Nanobody design against a phosphopantetheine-binding protein

Target, phosphopantetheine-binding protein: MDDAVLTAIRGSVLVVLPEVDPDRVTEDVSLTDLGANSIDRVDVVTMTMDELGISLSVTDFADVSDIGSLARLLRRHTP

Starting nanobody, numbered sequentially rather than by an antibody scheme: QVQLQESGGGLVQAGGSLRLSCAASGNTFSIPVMGWYRQAPGKEREFVAAIGRGGGALYADSVKGRFTISRDNAKNTVYLQMNSLKPEDTAVYYCASNGGRYWGQGTQVTVSS

In silico complex, binder last:
Amino acid sequence: MDDAVLTAIRGSVLVVLPEVDPDRVTEDVSLTDLGANSIDRVDVVTMTMDELGISLSVTDFADVSDIGSLARLLRRHTP
Amino acid sequence: QVQLQESGGGLVQAGGSLRLSCAASGNTFSIPVMGWYRQAPGKEREFVAAIGRGGGALYADSVKGRFTISRDNAKNTVYLQMNSLKPEDTAVYYCASNGGRYWGQGTQVTVSS
């Protein structure tokens, strides 16, 4: 079951990486596993934060290792 | 395809300000995020700031509070307002989009002590 944060992440991934199979975009994979380079990861994160109306800095993402951990971080900062 | 053109670089004293521009042309509807990166001599290129279509922004910690990224979607242009400049900010500044598929040619920023 996807909440608003996970929905935003999945949507951003598919825009930034349009060749990715939507069924592969699961919480236990990393953006690197899906083929994202370092700039793609910036793009996914920035696009998702923009949609959710939040702002963070790069060091806030230090413990993010997969889509699940990204979602947990963003939920903490979403009203 | 997209072409990116930076402008606004130059020489400035420490504590001063500069405003960089990055104009995009071509298929700009395909650009969800635009970003600024910089490279100093002998160093790897590093992230500075990025902005989404709606204005949401991400900053490197080294520039947060001093630099502001903004975007004018009508002009397809992104700006980097750089305040309180330090000699450590000296670099060639590049704008980039689409996972680094498109880069500008860079604009030199030199901050003298």

All structures and binding outcomes here were predicted by computation, and none was measured.

Round 1. F29S + G54Y changed Phe29 in CDR1, which had no lasting target contact, and Gly54 in CDR2, whose backbone hydrogen-bonded to target Asp50. The pair was predicted to improve binding and became the parent. Tyr54 kept the bond and also packed against Asp50, while Ser29 stayed clear of the target. The added packing may have helped, though neither change was tried alone.

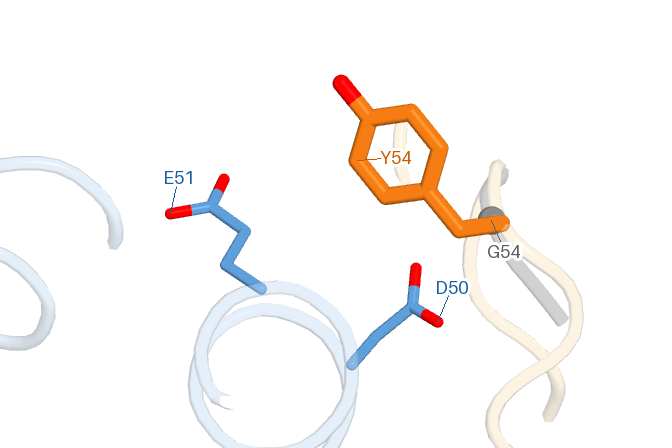
G54Y beside target Asp50 and Glu51, with the old side chain gray, the new one orange and target residues blue. In every panel, a dashed line is a polar contact in that particular model; the text goes by what most predictions agree on, which may be fewer bonds.

Round 2. G52N + G56N replaced two CDR2 glycines: Gly52 grazed target Thr46 and Asp50, and Gly56 bonded to Asp50 through its backbone. The variant scored far below the parent and was dropped. No reliable binding arrangement emerged, perhaps because the loop lay too close to the target helix to admit one or both side chains.

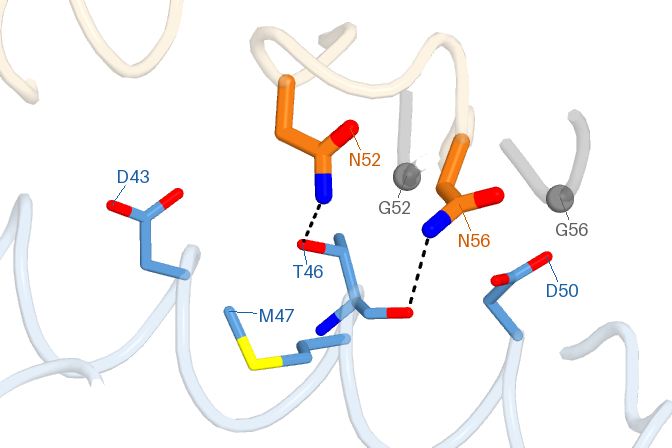
G52N + G56N with target Asp43, Thr46, Met47 and Asp50.

Round 3. In I51T + G99L, Ile51 of CDR2 had only brushed target Thr46, while the backbone of Gly99 in CDR3 had bonded to target Asn37 and Asp43. Predicted binding was about the same, so the parent stayed. Leu99 packed against Val16 and Asp43 but lost the Asn37 bond, and Thr51 remained marginal. CDR2 gained contacts while CDR1 lost some, so the effects may have cancelled.

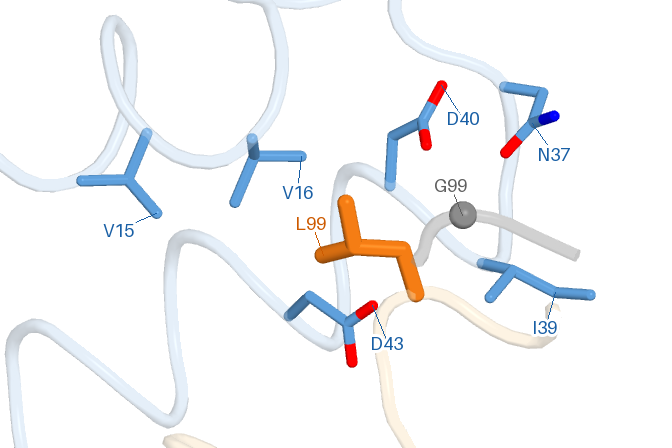
G99L among target Val15, Val16, Asn37 and Asp43.

Round 4. I51H + G56H altered Ile51, in slight contact with target Thr46, and Gly56, a backbone partner of target Asp50. This was predicted to weaken binding and was not kept. His56 retained its backbone bond and added hydrogen bonding to Asp50 and packing against Asp50 and target Gly53. Binder Pro32 lost target Val15. His51, still hardly touching Thr46, may have disturbed the nanobody's own packing.

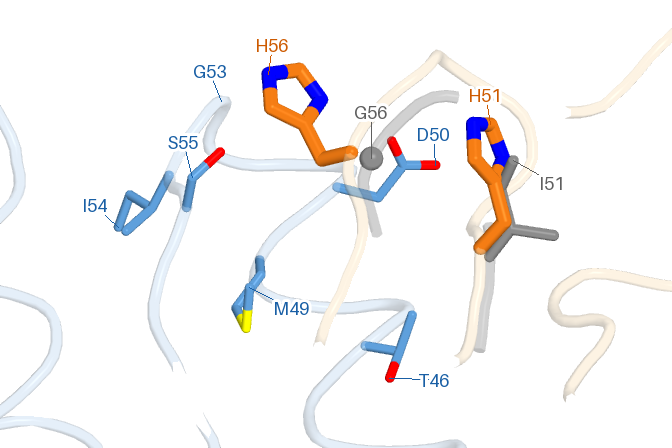
I51H + G56H near target Thr46, Asp50 and Gly53.

Round 5. G52Y + G100Y put rings at Gly52, which skimmed target Thr46 and Asp50, and CDR3 Gly100, which skimmed target Ile39. The variant was predicted to bind far worse and was discarded. Its placement on the target was uncertain. Crowding at position 52, also changed in round 2, was a plausible cause.

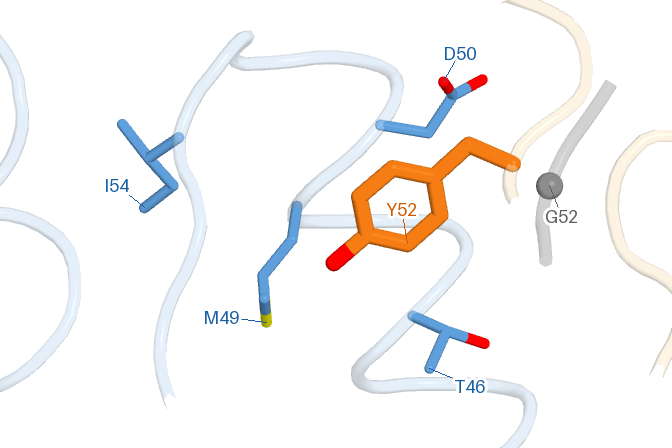
G52Y with target Thr46, Met49, Asp50 and Ile54.

Round 6. G52H + L58G changed Gly52, lying lightly against target Thr46 and Asp50, and CDR2 Leu58, which packed against target Met49, Ser57 and Val58. The pair scored far below the parent, which stood. Again no dependable complex was modelled. Added bulk at 52, the loss of a hydrophobic side chain at 58, or both could have been responsible.

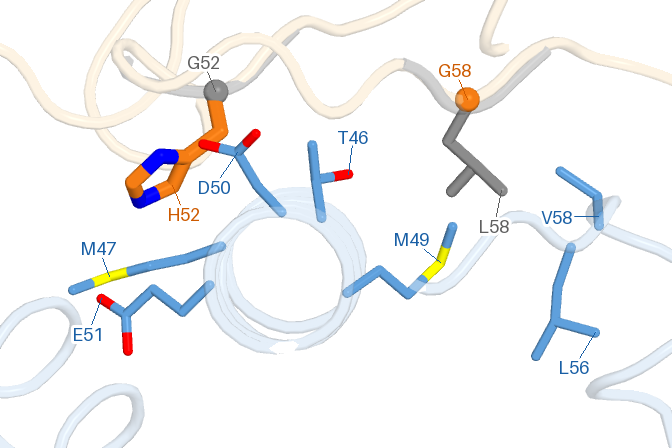
G52H + L58G laid onto the parent's pose, with target Thr46, Met49, Asp50 and Val58.

Round 7. Before Y54H + G100N, Tyr54 had packed against and backbone-bonded to target Asp50, and Gly100 had grazed target Ile39. The changes were predicted to impair binding and were left behind. His54 kept those contacts and added a hydrogen bond to Asp50, while Asn100 merely brushed target Asn37 and Ile39. The Pro32 contact with target Val15 and the Gly99 bond to Asn37 disappeared, possibly reflecting a small shift in fit.

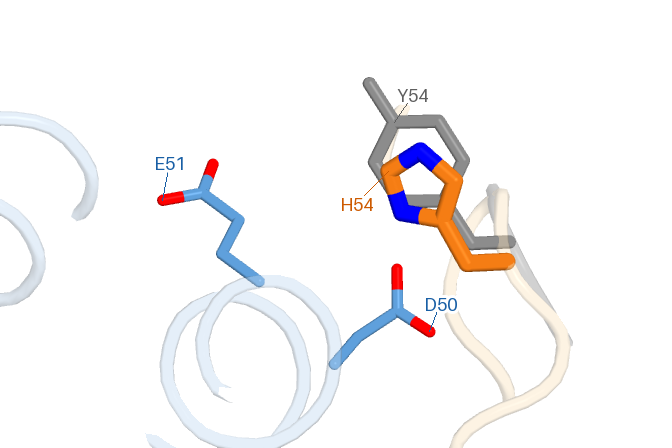
Y54H beside target Asp50 and Glu51.

Round 8. L58T shortened the leucine resting against target Met49, Ser57 and Val58. It was predicted to bind worse, and Leu58 was retained. Thr58 hydrogen-bonded to target Thr46 but kept only the Met49 packing. A polar bond apparently could not replace the leucine's reach across this largely hydrophobic patch.

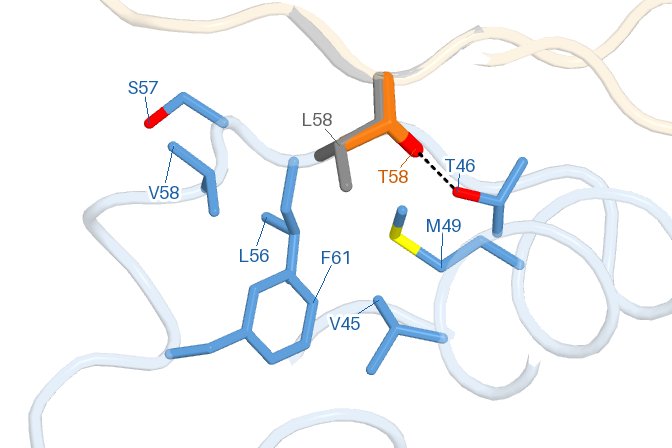
L58T among target Thr46, Met49, Ser57 and Val58.

Round 9. V33M + G100R lengthened CDR1 Val33, which packed against target Asp43, Thr46 and Met47, and replaced Gly100 at the edge of target Ile39. The result scored far below the parent and was dropped. Met33 touched the same residues, and Arg100 formed a salt bridge with target Asp40. The contacts with Val15 and Asn37 went as in round 7, but this did not explain so large a fall.

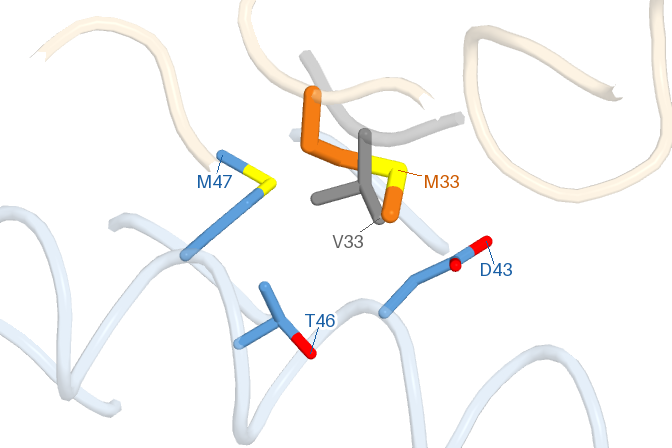
V33M against target Asp43, Thr46 and Met47.

Round 10. Y59D replaced CDR2 Tyr59, which in the parent only brushed target Ser57 and Val58. The change was predicted to strengthen binding and was carried forward. Asp59 paired its backbone with those of target Leu56 and Val58 and hydrogen-bonded to Ser57. Binder Ala57 gained backbone bonds to target Ser55 and Leu56, and Leu58 reached target Phe61. The small polar residue probably let CDR2 settle along the target loop. The contacts with Val15 and Asn37 were lost here too, suggesting they were dispensable.

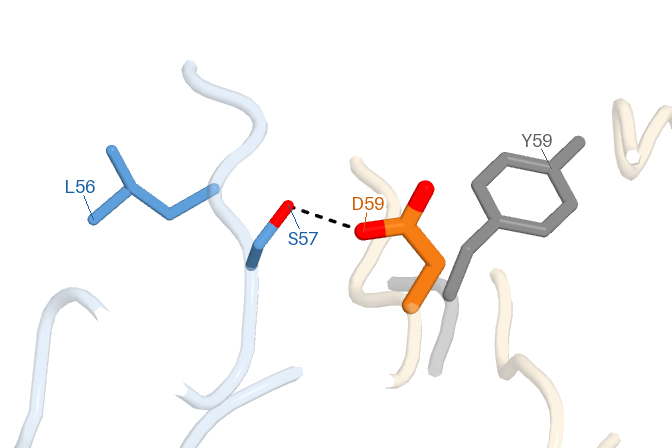
Y59D beside target Leu56 and Ser57.

Round 11. L58Y + D59S changed Leu58, packed against target Met49, Ser57, Val58 and Phe61, and Asp59, bonded to target Leu56, Ser57 and Val58. The variant was predicted to bind worse, leaving the parent in place. Tyr58 extended the packing to target Val42 and Val45, but the bonds from binder positions 57 and 59 vanished, as did the contact of binder Lys64 with Ser57. The loop pairing seemed to matter more than extra packing, though either change could have broken it.

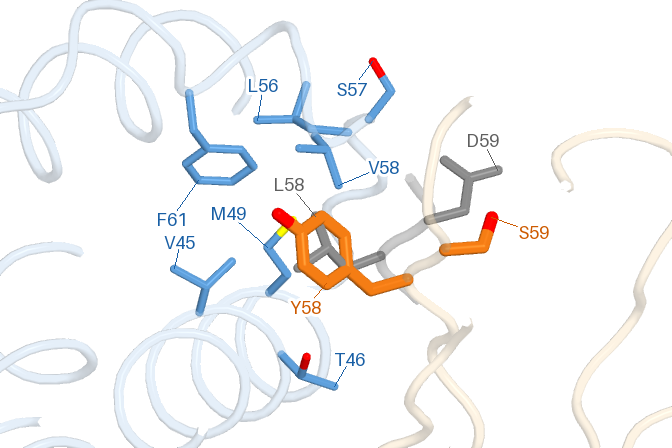
L58Y + D59S with target Val45, Met49, Leu56, Ser57, Val58 and Phe61.

Round 12. G56F + G99F replaced glycines whose backbones bonded to target Asp50 and Asp43, respectively. The pair scored about level with the parent and was not adopted. Both bonds survived. Phe56 packed against target Asp50, Gly53 and Ile54, and Phe99 against target Val15, Val16, Asp43 and Met47. The contacts did not explain why this brought no gain.

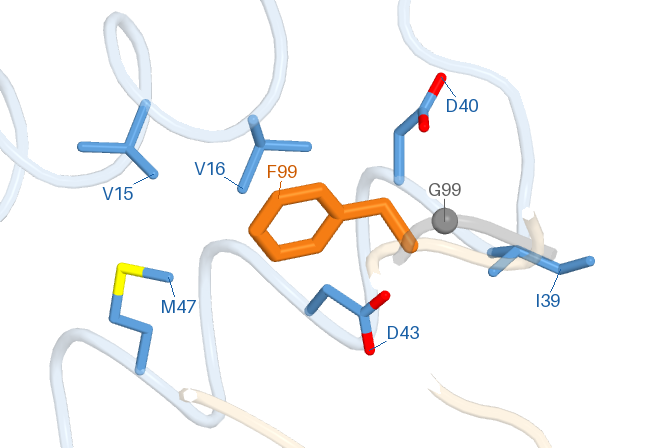
G99F among target Val15, Val16, Asp43 and Met47.

Round 13. G52S added a small side chain where Gly52 grazed target Thr46 and Asp50. It was predicted to impair binding greatly, so glycine stayed. Ser52 bonded to and packed against Asp50, but binder Arg53 and Tyr54 lost their backbone bonds to it, and binder Ala50 left Thr46. Even serine appeared to displace the loop, consistent with the larger residues tried here.

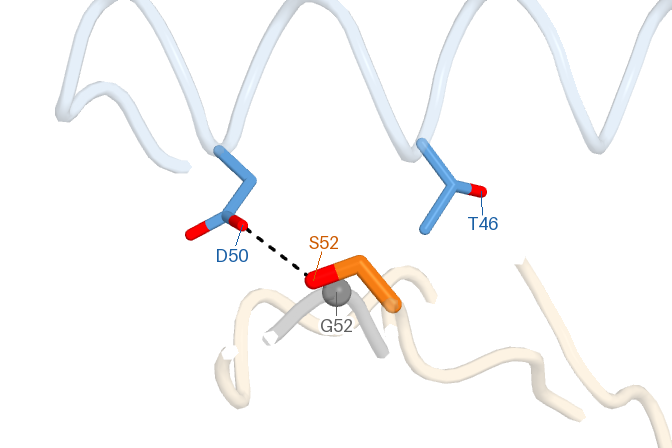
G52S beside target Thr46 and Asp50.

Round 14. A57V + N98G changed CDR2 Ala57, backbone-bonded to target Ser55 and Leu56, and CDR3 Asn98, in slight contact with target Asp43. Predicted binding hardly moved, and the parent was kept. Val57 made the same bonds and Gly98 still brushed Asp43, suggesting that neither original side chain contributed much.

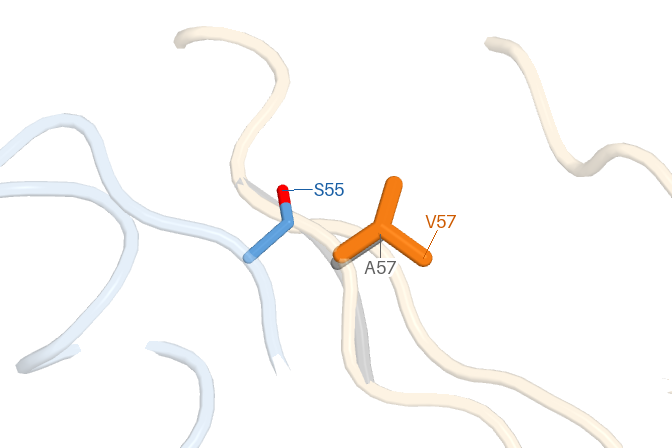
A57V beside target Ser55.

Round 15. G52E + D59S altered Gly52, next to target Thr46 and Asp50, and Asp59, which bonded along target Leu56 to Val58. The variant scored far below the parent and was set aside. The model could not place it reliably. Glu52 probably crowded the site, as other replacements seemed to, and may also have repelled Asp50, while Ser59 may have loosened the loop pairing.

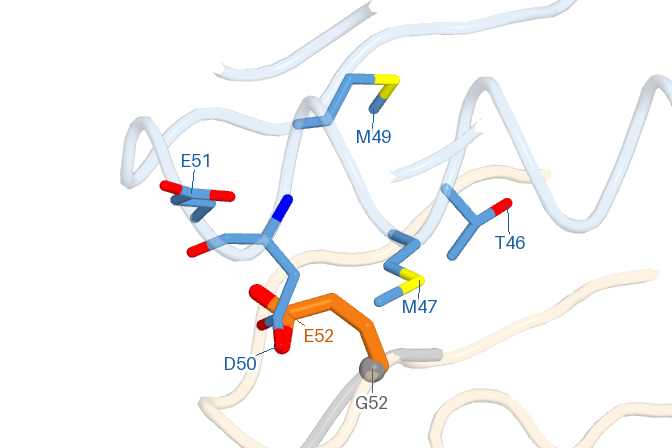
G52E laid onto the parent's pose, with target Thr46, Asp50 and Glu51.

Round 16. N98G + G99F replaced Asn98, which brushed target Asp43, and Gly99, whose backbone bonded to it. Together they were predicted to improve binding, giving a new parent. Phe99 gave up that bond and packed against Asp43 and target Val15 and Val16, while Gly98 made no lasting contact. Each change had appeared in a neutral pair before, so the glycine may have given the ring freedom to settle on the valines, though neither was isolated.

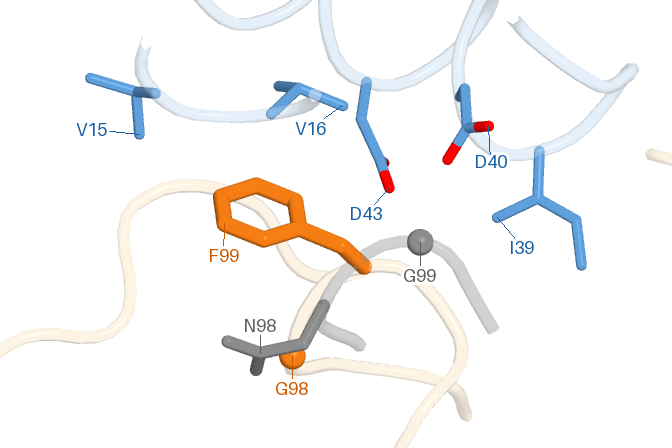
N98G + G99F with target Val15, Val16 and Asp43.

Round 17. G55K + A57L changed CDR2 Gly55, backbone-bonded to target Asp50, and Ala57, backbone-bonded to target Ser55 and Leu56. The pair was predicted to weaken binding and was dropped. Those bonds persisted, Lys55 added a backbone bond to Ser55, and Leu57 packed against it. The contacts offered no explanation, though losing a glycine may have strained the turn.

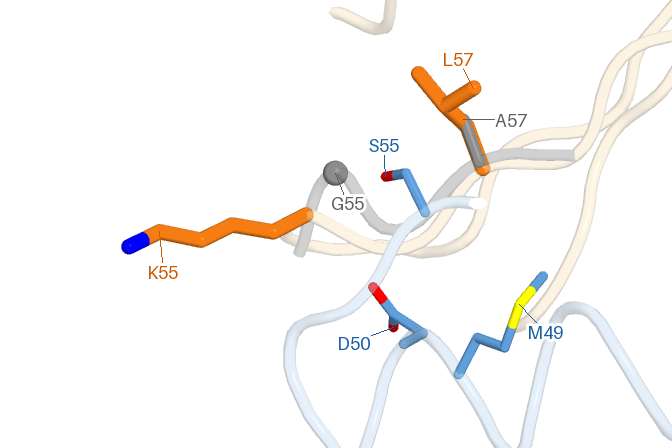
G55K + A57L with target Met49, Asp50 and Ser55.

The best design came from round 16 and carried F29S + G54Y + Y59D + N98G + G99F. It had a confidently modelled interface and was predicted to bind far better than the start.

Final nanobody: QVQLQESGGGLVQAGGSLRLSCAASGNTSSIPVMGWYRQAPGKEREFVAAIGRYGGALDADSVKGRFTISRDNAKNTVYLQMNSLKPEDTAVYYCASGFGRYWGQGTQVTVSS

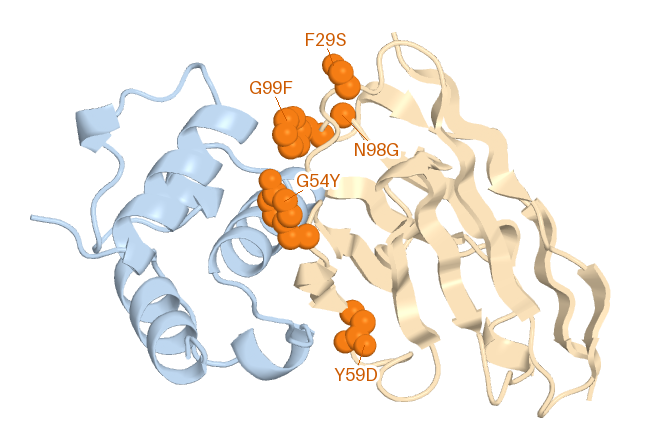
The final complex, with the target pale blue, the binder pale orange and side chains that differ from the start as orange spheres.

For this target, the predictions favored a CDR2 whose backbone lay close against the surface. Binder residues 53 to 56 bonded to target Asp50, with glycine needed at 52 and tyrosine fitting at 54. Binder Ala57 and a small polar Asp59 paired with the target stretch from Ser55 to Val58.

Hydrophobic side chains carried much of the rest: Leu58 against target Met49, Val58 and Phe61, and Phe99, beside Gly98, against target Val15 and Val16. Binder Val33 and Ala50 covered target Thr46, while framework Tyr37 and Trp103 met target Ile39, and Phe47 met target Val42 and Val58.

The predictions argued against any side chain at 52, a short polar residue at 58, and changes that broke the pairing around 59. Replacing Gly55 or Gly100 was also unfavorable, though only tested alongside other changes. An extra hydrogen bond or salt bridge to the target's acidic residues was not in itself enough to improve predicted binding.